User: The target is a recombinase family protein from Nocardia.

Target sequence: MIMLTIPAAIGYVRSDISGLRQQWDEIQIRSVARRLGYTLAKTIVSGPYTENPVQRLIDTVQTREAEAVIVPSADHFDGEVPTELVAVADVITVSPEQTYARWIIPPDAPADMGSR

Starting minibinder: GPPRTFNFIVLNPKLNPEGLKEIATDLALRVEARVPSRRDVRPEDYQVIIEPAKRPDEPSIVYLTRRDKKTGREYRFRLVIYPNGKVIMTELN

Model: All structures and binding effects here are computed predictions, not measurements.

User: Were the binder to carry N7A+L11I+E22N+R34P, how would it fare against the starting design?

Model: Likely far worse, so the starting design remains the current lead. In it, binder N7 makes a backbone hydrogen bond with target T99, L11 rests on target T83 and V86, E22 grazes target I104 and I105, and R34 lies against target L36. The candidate has no reliable pose. Proline may disrupt the first helix, but no edit can be singled out.

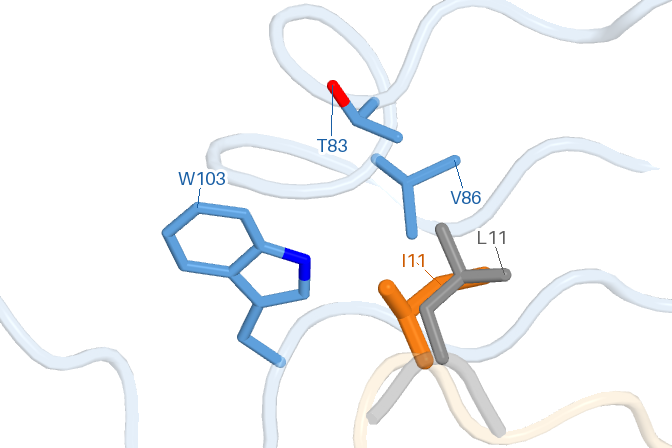
L11I is overlaid on the earlier pose, with the old side chain gray, the new one orange, and target T83, V86 and W103 blue. Only one of the repeated predictions is pictured each time, with dashes for its possible hydrogen bonds; the discussion ignores those that don't recur across predictions.

User: Does E22L+R30K improve binding, or is it a liability?

Model: It improves predicted binding and becomes the current lead. Binder L22 brushes target W103 and I105. K30 keeps the arginine's salt bridge to target D90 and hydrogen bond to the target R102 backbone, but leans on target A101 instead of R102. The close approach of two positive charges disappears, which may help, though either edit could be responsible.

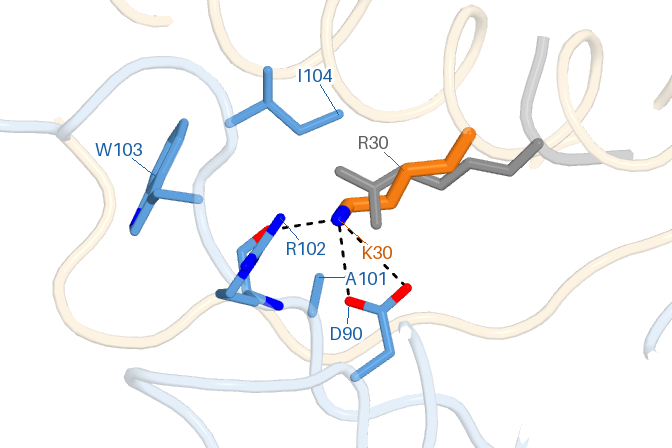
R30K is shown with target D90, A101, R102, W103 and I104.

User: What is the expected effect of I23V+L27F?

Model: It is expected to diminish binding greatly. In the lead's first helix, I23 sits against target W103 and L27 just reaches target A101. The candidate cannot be placed with confidence. Shrinking one side chain while enlarging the other may spoil the helix's fit.

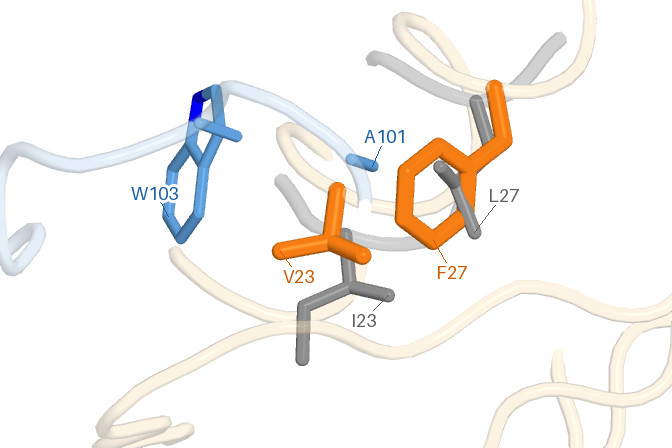
I23V+L27F is shown with target A101 and W103.

User: Briefly: I9R+D26A+R34L+R66V and binding?

Model: Predicted to impair it severely, with a different pose. Binder I9, in the first strand, lies against target Q98 and Y100 and pairs its backbone with target T99 and A101; R9 holds no stable contact. A26 trades target I104 for M113, L34 loses target L36, and position 66 stays off the interface. Lost strand pairing is a plausible cause.

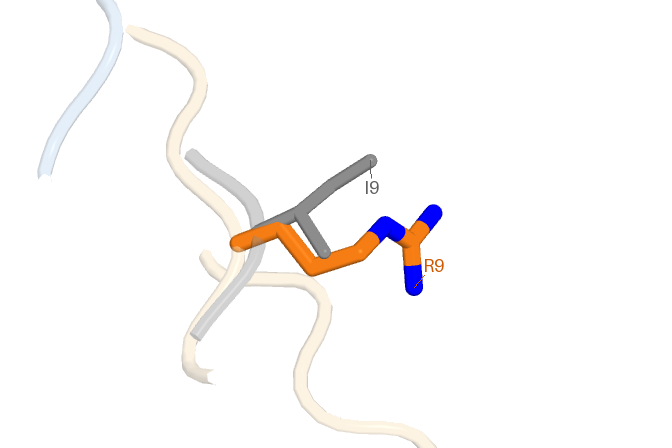
I9R is shown with the old binder overlaid on the new pose and no target residue near enough to draw.

User: How would I9D alone fare against the current lead?

Model: Likely far worse. No dependable pose remains to replace the isoleucine's packing and backbone bonds. Aspartate is short, charged and a poor strand former, so it probably suits neither the ring of target Y100 nor the pairing.

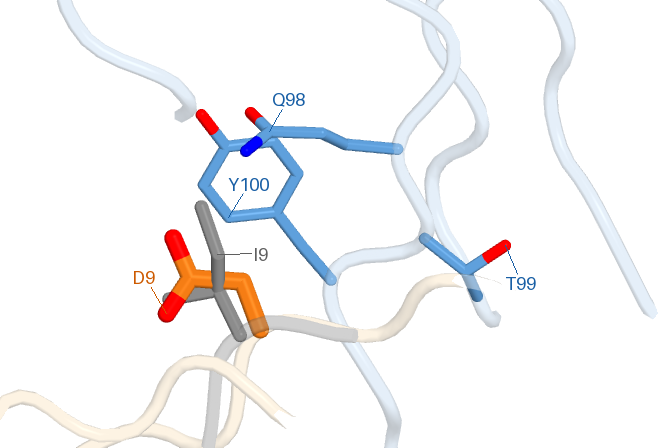
I9D is shown with target Q98, T99 and Y100.

User: Is N7L an improvement or a liability?

Model: A large predicted liability. Binder N7 rests on target Q98 and pairs with the target T99 backbone, whereas the candidate finds no convincing pose. Leucine is similar in size, which suggests that the polar amide matters.

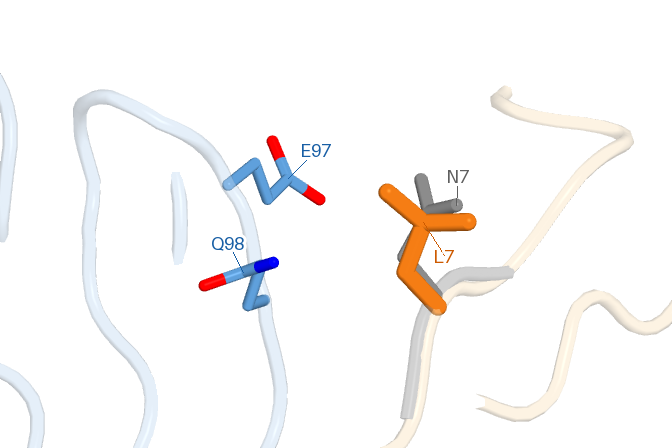
N7L is overlaid on the earlier pose beside target E97 and Q98.

User: What effect should I expect from E18D+M89L?

Model: It is expected to enhance binding, and it becomes the current lead. Neither binder position, 18 in the first helix or 89 in the fifth strand, touches the target steadily before or after. Elsewhere, binder R39 gains a salt bridge to target E67, but the contacts don't explain how the edits bring that about.

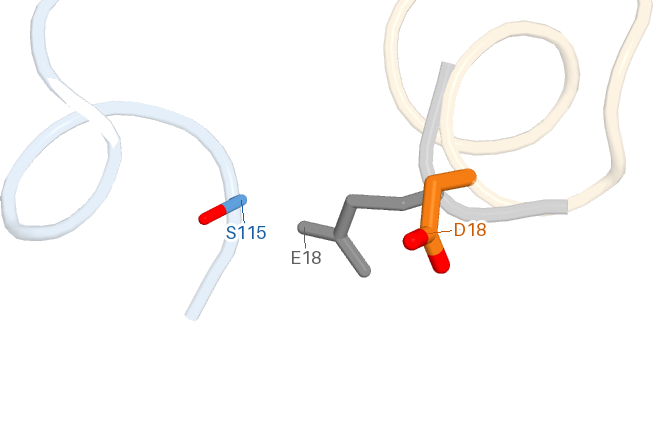
E18D is shown with target S115.

User: Briefly: N7W and binding?

Model: Predicted to impair it greatly. Binder W7 retains the contact with target Q98 and the backbone bond to target T99, and binder R39 even picks up target L4. These contacts don't account for the drop.

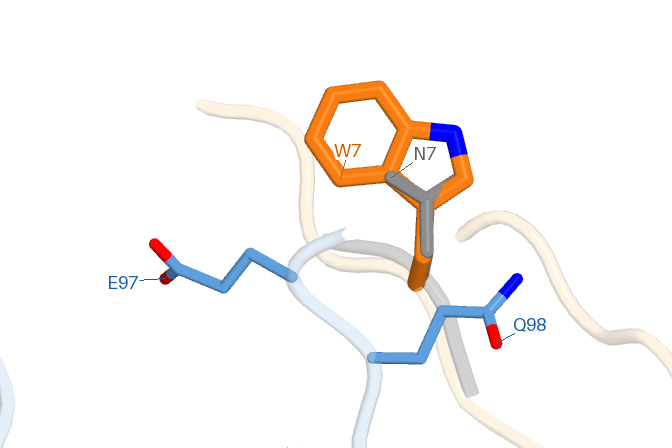
N7W is shown with target E97 and Q98.

User: Were the binder to carry N7A alone, how would it fare?

Model: Likely far worse than the current lead, although the contacts with target Q98 and T99 again survive. Small, medium and large hydrophobic replacements all lose, so something specific to asparagine seems to matter that the contacts don't reveal.

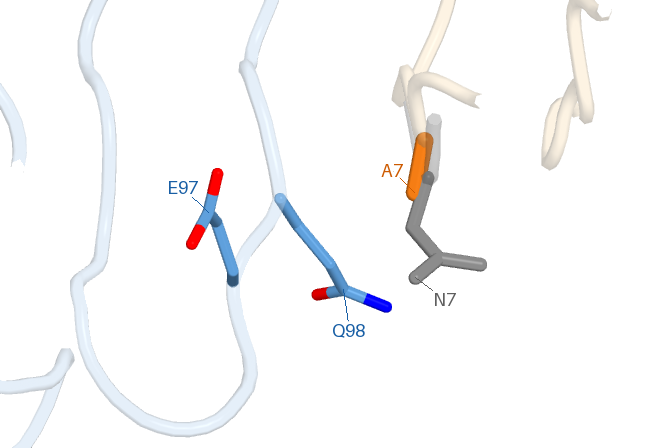
N7A is shown with target E97 and Q98.

User: Does F8P+L11P help binding or hurt it?

Model: It hurts predicted binding badly. Binder F8 lies on target T99, and L11, in the following loop, on target T83 and V86. With the prolines, no trustworthy pose emerges. Proline lacks a backbone NH and restricts the chain, so it probably distorts the pairing strand.

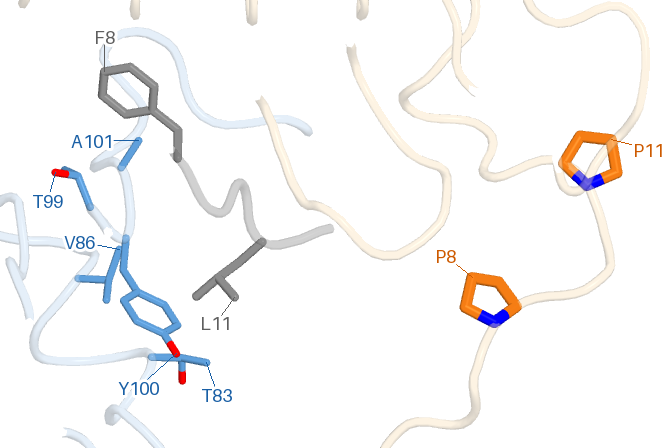
F8P+L11P is overlaid on the earlier pose with target T83, V86, T99, Y100 and A101.

User: What is the expected effect of D26A alone?

Model: Essentially no effect is expected, and the lead keeps D26. That helix residue sits against target I104, which alanine only skims. The carboxylate appears dispensable in this version of the binder.

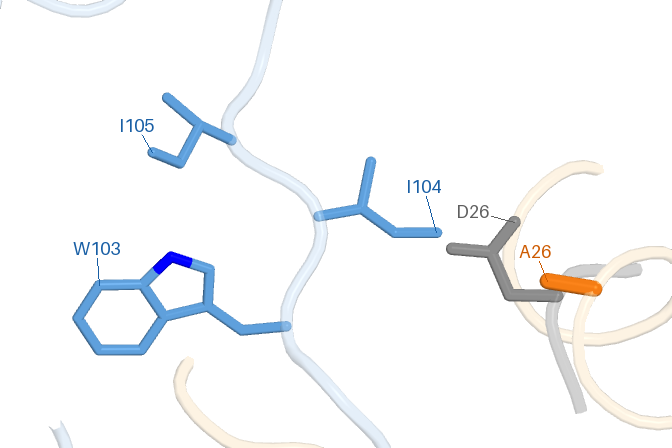
D26A is shown with target W103, I104 and I105.

User: In short: F8Y+K14E+L22A+P36N and binding?

Model: Predicted to improve it, making this the current lead. Binder Y8 stays on target T99, position 22 shifts from target I105 to W103, position 14 remains off the interface, and N36 gives up a faint contact with target L4. Binder D26 now meets target W103 and hydrogen-bonds to the backbone of target I104 and I105. The smaller A22 may let the helix settle closer, but its share is not isolated.

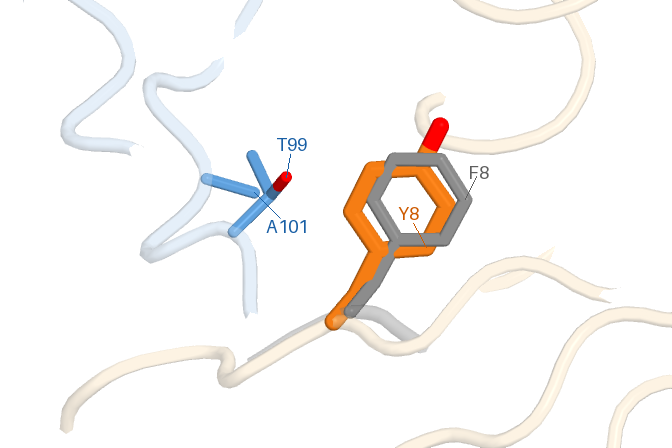
F8Y is shown with target T99 and A101.

User: How would a binder carrying I9Q+R34E compare with the current lead?

Model: Likely far worse. In the lead, I9 anchors the strand at target Q98 to A101, while R34 lies on target L36 and Y38, hydrogen-bonds to that tyrosine and forms a salt bridge with target D90. The candidate has no reliable pose. Glutamine may weaken the hydrophobic packing, and glutamate may repel target D90.

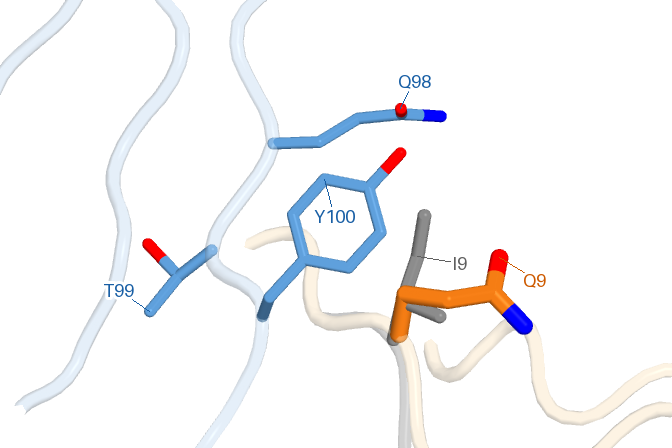
I9Q is overlaid on the earlier pose with target Q98, T99 and Y100.

User: Does I9R+L27E improve binding, or is it a liability?

Model: It's a severe liability in the prediction. The pose changes, R9 loses the strand's contacts with target Q98 to A101, and E27 loses the light touch on target A101. Both edits put charge in hydrophobic positions, which this surface probably tolerates poorly.

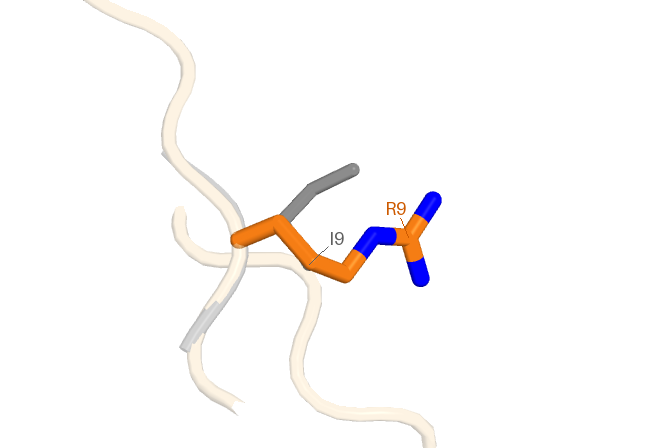
I9R is shown with the old binder laid onto the new pose, where no target residue is close enough to draw.

User: What should I expect from R34V?

Model: It is expected to enhance binding, and it becomes the current lead. Binder V34 still rests on target Y38 but gives up the hydrogen bond, the salt bridge to target D90 and the contact with target L36. Binder F6 now covers target L36, while K30 leaves target A101. A compact hydrophobic residue may make room for F6, outweighing exposed polar bonds that must compete with water.

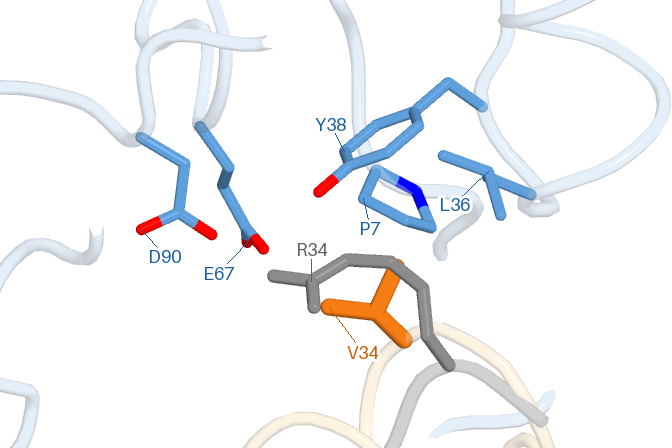
R34V is shown with target P7, L36, Y38, E67 and D90.

User: Briefly: F6Q+Y8W+I9L+A22P and binding?

Model: Predicted to impair it greatly. The lead's F6 touches target L36, Y8 target T99, I9 target Q98 to A101, and A22 target W103. The candidate cannot be docked with confidence. The altered strand or the proline in the helix could be responsible, so this says little about I9L alone.

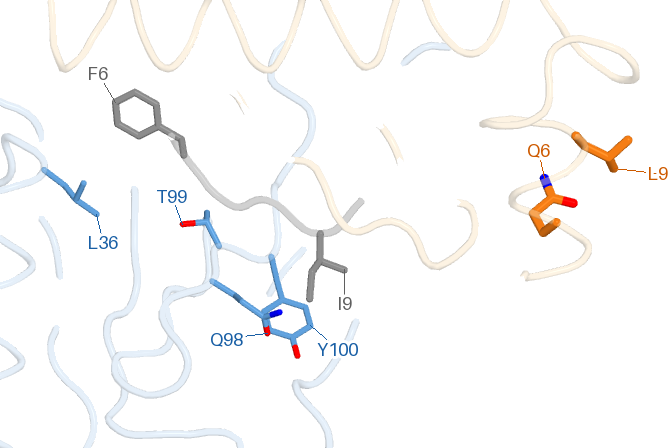
F6Q+I9L is overlaid on the earlier pose with target L36, Q98, T99 and Y100.

User: Were the binder to carry Y8M+V10I, how would it fare?

Model: Likely far worse than the current lead. Binder M8 only grazes target T99, where tyrosine sits firmly, while I10 makes fuller contact with target W103 than valine does. Losing the aromatic ring may be costly, or the larger isoleucine may crowd its neighbours.

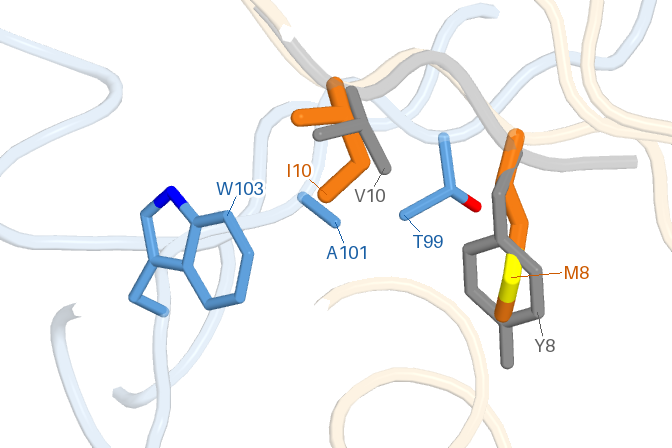
Y8M+V10I is shown with target T99, A101 and W103.

User: Which design is best overall?

Model: The one carrying F8Y+K14E+E18D+E22A+R30K+R34V+P36N+M89L relative to the start. It is predicted to bind far better, with a confidently modelled interface.

Final sequence: GPPRTFNYIVLNPELNPDGLKAIATDLALKVEAVVNSRRDVRPEDYQVIIEPAKRPDEPSIVYLTRRDKKTGREYRFRLVIYPNGKVILTELN

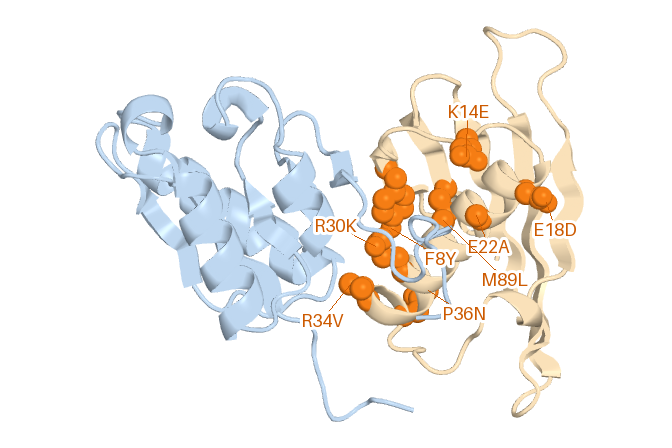
The final complex shows the target in pale blue and the binder in pale orange, with side chains that differ from the start as orange spheres.

User: What does this target want from a binder?

Model: The predictions favor a binder strand paired with the backbone of target T99 and A101. They prefer asparagine at binder position 7 and isoleucine at 9, against target Q98 and Y100, and probably phenylalanine or tyrosine at 8. Hydrophobic residues flank this stretch, with binder F6 on target L36 and L11 on target T83 and V86.

Along the binder's helix, they favor compact valine at 34 against target Y38. With less direct evidence, they favor A22 and I23 against target W103, and K30 bridging to target D90. Binder D26 bonds to the backbone of target I104 and I105, though alanine is tolerated there in an earlier lead, and binder R39 pairs with target E67.

The predictions argue against charged or polar residues at binder position 9 and hydrophobic replacements at 7. Judging only from combined edits, they also disfavor prolines in or beside the contacting strand and within the helix, and bulk or charge at 27.